Engineer: A lone tryptophan sits at the tail of our target, a marsupial peptidylprolyl isomerase.

The target reads: MGVEIETISPGDGRTFPKKGQTCVVHYTGMLQNGKKFDSSRDRNKPFRFKIGRQEVIKGFEDGTAQMSLGQRAKLTCTPDVAYGATGHPGVIPANATLIFDVELLRSCRSQPDVHKPGPSPPAAGDPASSSLLTWN

The starting nanobody reads: QVQLVESGGGLVQPGGSLRLSCVDSRSSHFAYYMNWYRQAPGKERELVAALTRGPPIYYADSVKGRFTISRDNAKNTVYLQMRDLKPEDTAVYYCNLFDPLILSPGPWGQGTQVTVSS

Backbone model:
């Protein structure tokens, strides 16, 4: 029920995110048919969120909390821990199971919110064709 | 911090046209998805059109063929071109970012009022 976790590459097996810490991950989100709807790798920018704050969908938070530092895993999030029967019209279908390929790069103590690094121009992220979502 | 400012609304007769603009007043960066929403009095906010960094990916059935979403990256601006406007299009229109992983979008702006009446 909820999130299912399948290890792709093991982590250290001892360093787990704690409530209030900032997790730094790379992820690729896919619908159950394999269609990608989002990826931090396509943006060439790791994603950051505070664990225990309900900033992200429940399955992603719960699954990441069970990963150790360096682990890469496939998280299968059933609708009840994702967008439910409503979905997000236009982007996430109703009753969608979401699959995330997640790599836990770091978990850190709470830090003040940090904007992107200074004005240095990062490489522009291009949307990959597989980042487009279709439904209906 | 991202701050989006909507403009271009107004009063128009049925069958008329308007072009709404959404400008990121603080940044030259756009989020992965830039969307237009609308909220009529007493109704929930609904997604009208969605745009990635590439082509548009979604239009609500009620606006297909009449509305076109586009962007000008040089101006950090997303547009909603509305044609053949109808009274049921009357609403406050908002642009906002959407990230499928994040439960809450960023804060909503003031929006821009579109009123279609004869």
């Amino acid at each position: 029920m909820g999130v299912e976790i399948e290890t792709i590459s093991p982590g250290d097996g001892r360093t787990f995110p704690k409530k209030g810490q900032t997790c730094v991950v790379h992820y690729t989100g896919m619908l159950q048919n394999g269609k990608k709807f989002d990826s931090s790798r396509d943006r060439n920018k790791p994603f950051r969120f505070k664990i225990g704050r309900q900033e992200v969908i429940k399955g992603f938070e719960d699954g990441t909390a069970q990963m150790s530092l360096g682990q890469r895993a496939k998280l299968t999030c059933t609708p009840d821990v994702a967008y439910g029967a409503t979905g997000h019209p236009g982007v996430i279908p109703a009753n969608a199971t979401l699959i995330f390929d997640v790599e836990l790069l770091r978990s850190c103590r709470s830090q003040p919110d940090v904007h992107k690094p200074g004005p240095s121009p990062p490489a522009a992220g291009d949307p990959a064709s597989s980042s487009l979502l279709t439904w209906n | 911090q991202v701050q989006l400012v909507e403009s271009g609304g107004g009063l128009v007769q049925p069958g008329g046209s308007l072009r709404l603009s959404c400008v990121d007043s603080r940044s030259s960066h756009f989020a992965y998805y830039m969307n237009w929403y609308r909220q009529a009095p007493g109704k929930e906010r609904e997604l009208v059109a969605a745009l990635t960094r590439g082509p548009p990916i979604y239009y609500a059935d009620s606006v297909k063929g009449r509305f076109t979403i586009s962007r000008d990256n040089a101006k950090n601006t997303v547009y909603l071109q509305m044609r053949d406007l109808k009274p049921e299009d009357t609403a406050v229109y908002y642009c906002n970012l959407f990230d499928p992983l994040i439960l809450s979008p960023g804060p909503w702006g003031q929006g821009t009022q579109v009123t279609v009446s004869s």

Analyst: All structures and binding effects here are predictions; no binder has been made or assayed. Numbering runs sequentially along each chain, not by an antibody scheme. Each design mutates the reference, our best binder so far.

Engineer: Binder Tyr32 touches target Arg43, while binder Arg53 has no steady partner. In CDR3, Leu101 nestles among target Tyr27, Phe47, Val56, Phe60 and Phe100, hydrogen-bonding backbone to backbone with Ile57. Would p.Tyr32Phe/p.Arg53His/p.Leu101Ser disrupt binding?

Analyst: Yes, predicted binding weakens, and no reliable pose emerges. Serine is probably too small and polar for that hydrophobic pocket, though the other mutations may contribute.

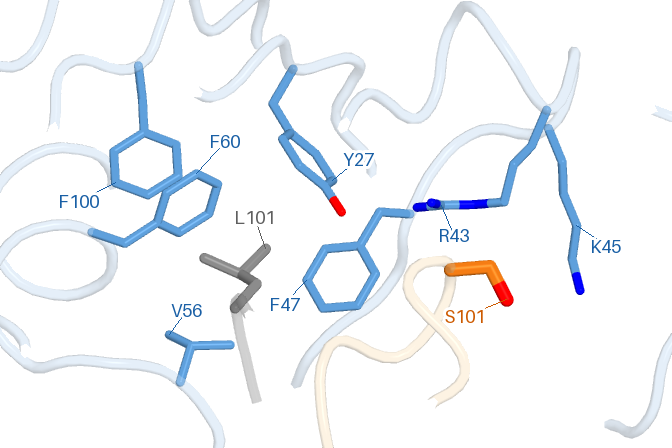
p.Leu101Ser on the reference pose, old side chain gray and new orange, with target residues including Tyr27, Phe47 and Phe60 in blue. These views use one predicted model apiece and draw its polar contacts as dashes; the discussion ignores those that don't recur across predictions.

Engineer: Binder Pro100 lies against target Phe37 and Asp38, its backbone bonding to Tyr83. Binder Ile102 touches target Phe47; binder Thr52 lacks steady contacts. Does p.Thr52Trp/p.Pro100Leu/p.Ile102Asp tend to improve or spoil binding?

Analyst: It tends to spoil predicted binding. The placement is uncertain, but losing proline's rigidity or putting a carboxylate against phenylalanine could hurt.

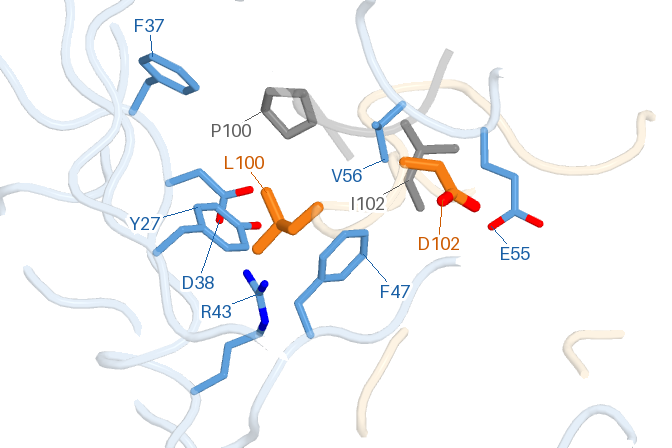
p.Pro100Leu/p.Ile102Asp on the reference pose, with target Phe37, Asp38 and Phe47.

Engineer: Binder Asp99 sits near target Asp38, a like charge, and Ile102 meets target Phe47. Binder Gly54 and Ser104 hold nothing steadily. With p.Gly54Tyr/p.Asp99Leu/p.Ile102Arg/p.Ser104Arg, is binding tightened or loosened?

Analyst: Tightened, the predictions say, so this becomes the reference. The pose shifts. In CDR2, Tyr54 lies along target Lys36, Phe37 and Asp38 and hydrogen-bonds to Asp42. Binder Leu99 and Arg102 both meet target Phe47. The arginine also forms a salt bridge with target Glu55 and bonds to the backbones of Arg48 and Trp135, while binder Arg104 grazes that tryptophan. Relieved repulsion and added polar bonds plausibly share the credit.

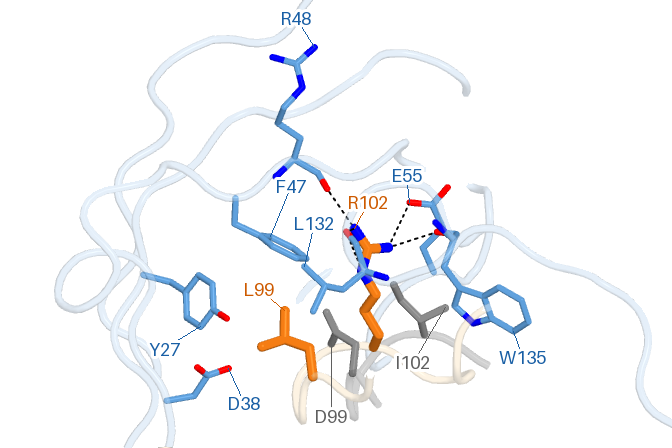
p.Ile102Arg/p.Asp99Leu, the old binder overlaid on the new pose, with target Asp38, Phe47, Glu55 and Trp135.

Engineer: Binder Ala31 and Pro55 lack steady partners, and Pro56 brushes target Gly90. Is my colleague right that p.Ala31Leu/p.Pro55Tyr/p.Pro56Asp binds more poorly than the reference?

Analyst: No, it is predicted to bind more strongly and becomes the reference. In a shifted pose, Tyr55 rests on target Lys35, Phe37 and Val91, while binder Leu31 and Asp56 make no lasting contact. Either the added packing or freeing CDR2 of two prolines might help.

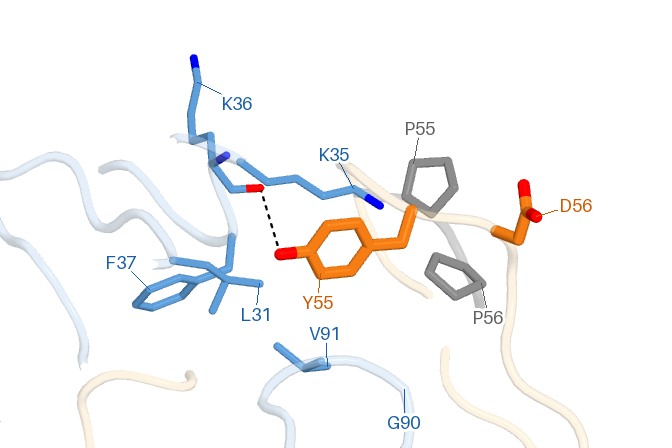
p.Pro55Tyr/p.Pro56Asp with target Lys35, Phe37, Gly90 and Val91.

Engineer: Binder Tyr33 now bonds to target Asp38 and Arg43, and binder Phe98 touches target Tyr83, His88 and Val91. Tyr55 covers target Phe37; Arg102 pairs with target Glu55. If built, would p.Tyr33Arg/p.Tyr55Phe/p.Phe98Val/p.Arg102Gly beat the reference?

Analyst: Probably not; predicted binding falls far short, without a dependable pose. Losing the salt bridge and two aromatic rings likely matters more than losing Tyr55's hydroxyl.

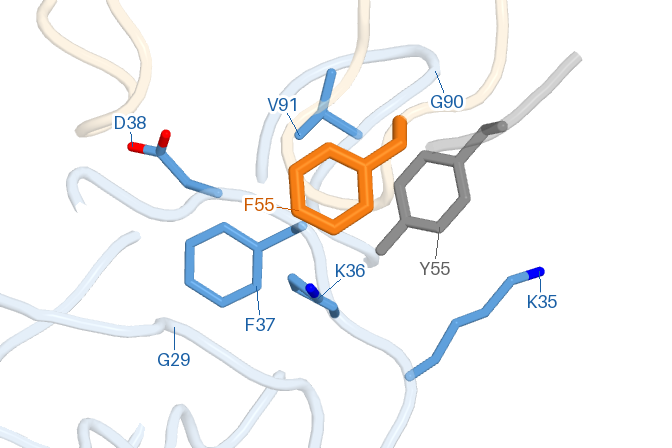
p.Tyr55Phe on the reference pose, with target Lys35, Phe37 and Val91.

Engineer: Binder Tyr55 covers that same patch, Tyr58 rests on target Pro89 and Gly90, and binder Leu101 fills the pocket. Would p.Tyr55Asn/p.Tyr58Trp/p.Leu101Lys disrupt binding?

Analyst: Yes, severely, in the prediction. No convincing pose remains, and the cost of burying lysine's charge among hydrophobic residues is my main suspect.

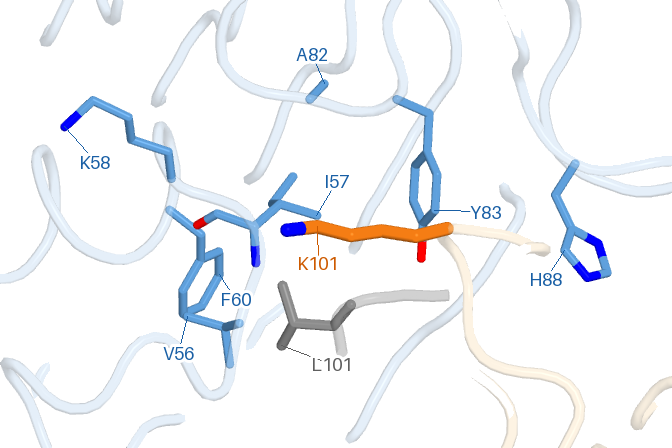
p.Leu101Lys on the reference pose, with target Val56, Ile57 and Phe60.

Engineer: Binder Tyr54 bonds to target Ser39 and Asp42, while Leu101 occupies the pocket and Arg102 holds target Glu55. Does p.Tyr54Leu/p.Leu101Phe/p.Arg102Tyr improve or spoil binding?

Analyst: It spoils predicted binding badly, leaving the pose unresolved. Leucine cannot make tyrosine's side-chain hydrogen bonds, tyrosine lacks arginine's charge, and phenylalanine may crowd the pocket. Any could be responsible.

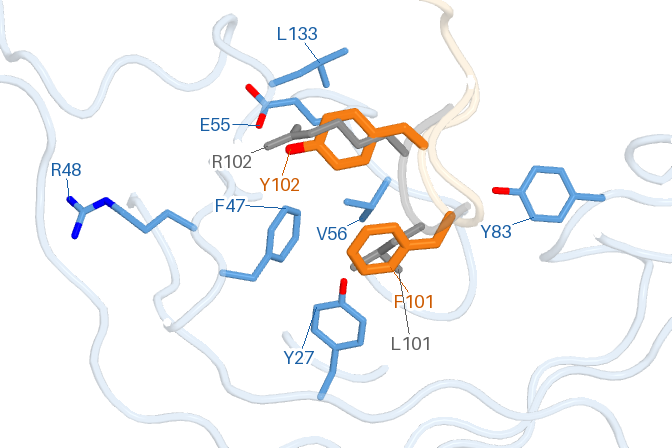
p.Leu101Phe/p.Arg102Tyr with target Tyr27, Phe47 and Glu55.

Engineer: Binder His29 bonds to target Arg43's backbone and touches Lys45. Binder Tyr54, Tyr58 and Leu101 engage target Asp42, Pro89 and the pocket, respectively. With p.His29Tyr/p.Tyr54Val/p.Tyr58Leu/p.Leu101Ala, is binding tightened or loosened?

Analyst: Greatly loosened, as modelled, with no trustworthy pose. Alanine probably underfills the pocket while CDR2 gives up its aromatic packing.

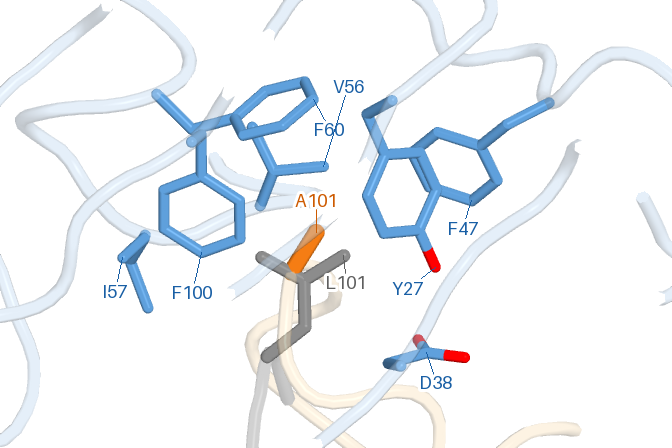
p.Leu101Ala with target Tyr27, Val56, Phe60 and Phe100.

Engineer: Binder Ser28 has no steady contact, and Tyr55 touches target Lys35, Phe37 and Val91. My colleague expects p.Ser28Ile/p.Tyr55Val to bind more poorly. Do you agree?

Analyst: No, computed binding is stronger, making this the reference. Val55 only skims target Lys35 and Gly90, and binder Ile28 finds no partner, so their contacts don't explain the gain. Nearby in CDR1, His29 and Leu31 gain packing against target Arg43 as binder Phe30 loses it.

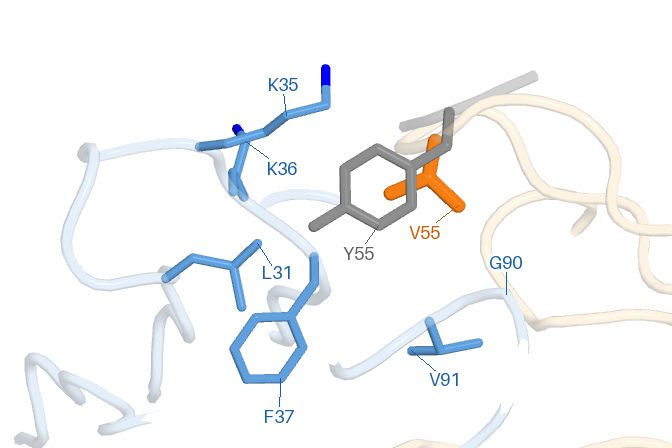
p.Tyr55Val with target Lys35, Phe37 and Gly90.

Engineer: Binder Met34 and Arg53 lack stable contacts, while Leu103 touches target Val56 and Ile57. Would p.Met34Thr/p.Arg53Pro/p.Leu103Arg, if built, bind better than the reference?

Analyst: Most likely yes, by prediction, and it becomes the reference. Arg103 stretches along target Gln54, Glu55 and Val56, bonding backbone to backbone with Glu55. Its charge may suit that acidic neighbour, though binder Thr34 and Pro53, still without contacts, could help by shaping the loops.

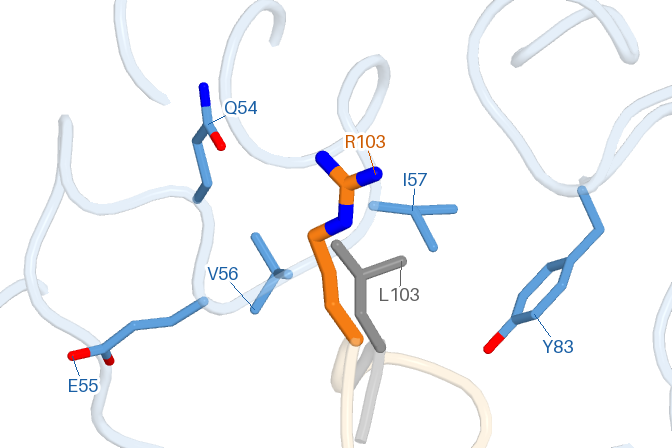
p.Leu103Arg with target Gln54, Glu55 and Val56.

Engineer: Binder Tyr32 now touches target Arg43, Trp135 and Asn136. Binder Leu99 meets target Phe47 and Trp135, and Leu101 remains in its pocket. Would p.Tyr32Asn/p.Leu99Ile/p.Leu101Phe disrupt binding?

Analyst: Yes, predicted binding drops sharply, and no clear pose survives. Both leucine replacements stay hydrophobic, so shape may matter, although losing Tyr32's ring clouds that reading.

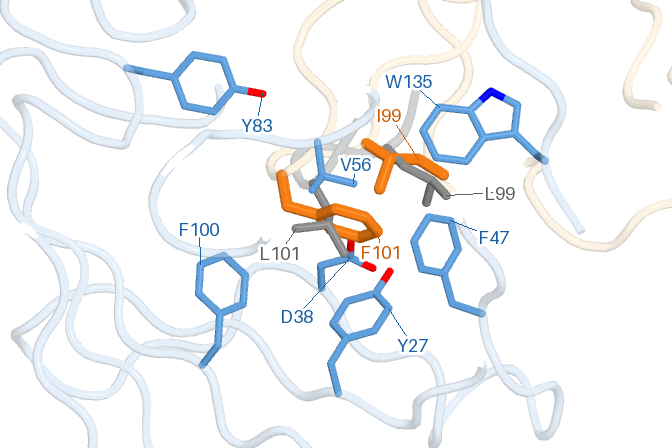
p.Leu101Phe/p.Leu99Ile with target Tyr27, Phe47, Phe100 and Trp135.

Engineer: Binder Phe30 has no steady partner. Pro100 touches target Phe37, Asp38 and Val91 and bonds to Tyr83. Does p.Phe30Arg/p.Pro100Ile tend to improve or spoil binding?

Analyst: It is predicted to spoil it badly. Yet Ile100 keeps those contacts and adds packing on target Tyr83, His88 and Ile92, while binder Arg30 stays unengaged. Binder Arg102 does lose target Trp135. Perhaps proline's hold on the loop is worth more than extra packing.

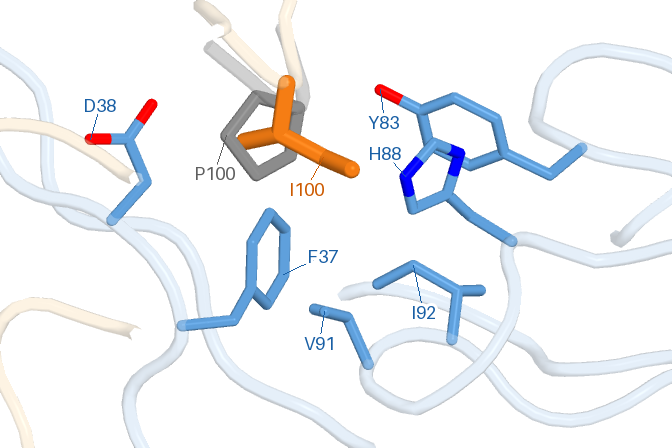
p.Pro100Ile with target Phe37, Tyr83, His88 and Ile92.

Engineer: Binder Tyr33 bonds to target Phe37's backbone, Leu101 fills the pocket, and both Arg102 and Arg103 engage target Glu55. With p.Tyr33Val/p.Leu101Phe/p.Arg102Ser/p.Arg103Ser, is binding tightened or loosened?

Analyst: Much loosened, by the look of the prediction, with no credible pose. Serines lack the arginines' reach and charge, which may compound a poor fit for phenylalanine.

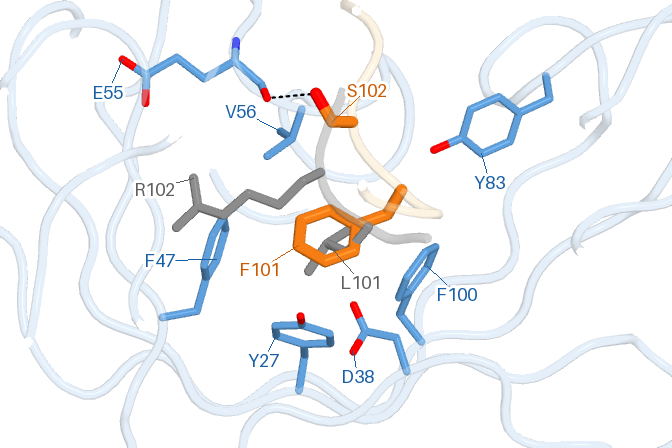
p.Leu101Phe/p.Arg102Ser with target Phe47, Glu55 and Phe100.

Engineer: Binder Phe98 touches target His88 and Val91, with Phe30 and Pro100 placed as before. Is my colleague right that p.Phe30Arg/p.Phe98Asp/p.Pro100Ile binds more poorly than the reference?

Analyst: Yes, predicted binding is weaker. Ile100 again packs broadly, and Asp98 hydrogen-bonds to target His88. The loss is milder than with p.Phe30Arg/p.Pro100Ile alone, so that bond may partly compensate.

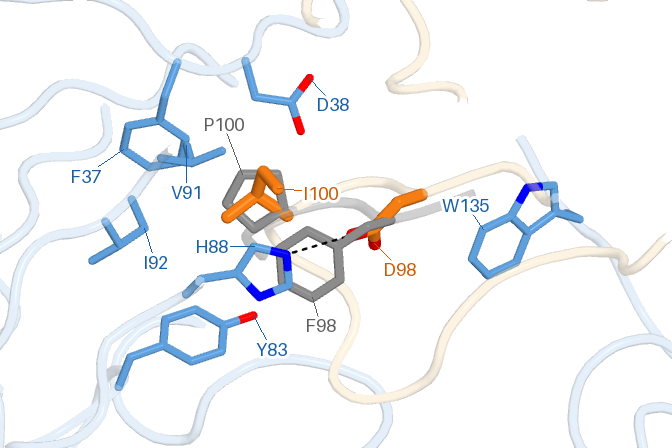
p.Pro100Ile/p.Phe98Asp with target Tyr83, His88 and Val91.

Engineer: Binder Arg102 bonds to target Arg48, Glu55, Tyr83, Thr134 and Trp135, and Arg103 lines target Gln54 through Val56. Binder Pro105 grazes target Trp135; Pro107 touches target Leu132. If built, would p.Arg102Lys/p.Arg103Leu/p.Pro105Asn/p.Pro107Lys beat the reference?

Analyst: Probably not; modelled binding falls short. The pose shifts, and Lys102 retains only target Phe47. Binder Leu103 keeps its position's contacts and adds target Ile57, while Asn105 and Lys107 merely brush the target's tail. Charge alone seemingly cannot replace Arg102's branched hydrogen-bonding group, though the other mutations may also cost something.

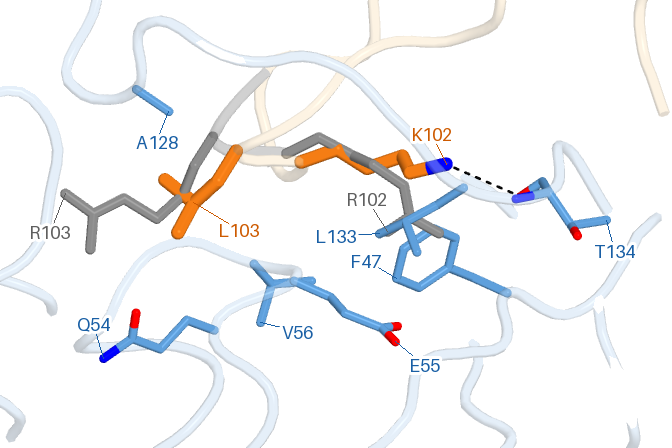
p.Arg102Lys/p.Arg103Leu, the old binder overlaid on the new pose, with target Phe47, Gln54, Glu55 and Val56.

Engineer: Which design is best overall?

Analyst: The reference that acquires p.Met34Thr/p.Arg53Pro/p.Leu103Arg, predicted to bind far better than the start: QVQLVESGGGLVQPGGSLRLSCVDSRSIHFLYYTNWYRQAPGKERELVAALTPYVDIYYADSVKGRFTISRDNAKNTVYLQMRDLKPEDTAVYYCNLFLPLRRRPGPWGQGTQVTVSS

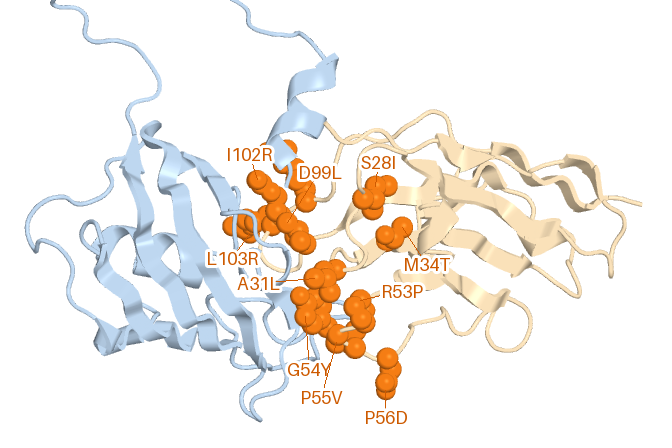
The final complex, target pale blue and binder pale orange, with side chains that differ from the start as orange spheres.

Engineer: What does this target want from a binder?

Analyst: The predictions favor a CDR3 with proline at 100 and leucine at 101 in the aromatic pocket. They favor leucine over aspartate at 99, by target Phe47 and Trp135, and arginines at 102 and 103 beside target Glu55. Binder tyrosines 32, 33, 54 and 58 supply surrounding packing and hydrogen bonds, while 55 needs no ring.

Designs that shrink, enlarge or charge Leu101, or replace Pro100 or Arg102, all lose predicted binding. Those mutations always come with others, so individual blame is an inference, but they are the first to avoid.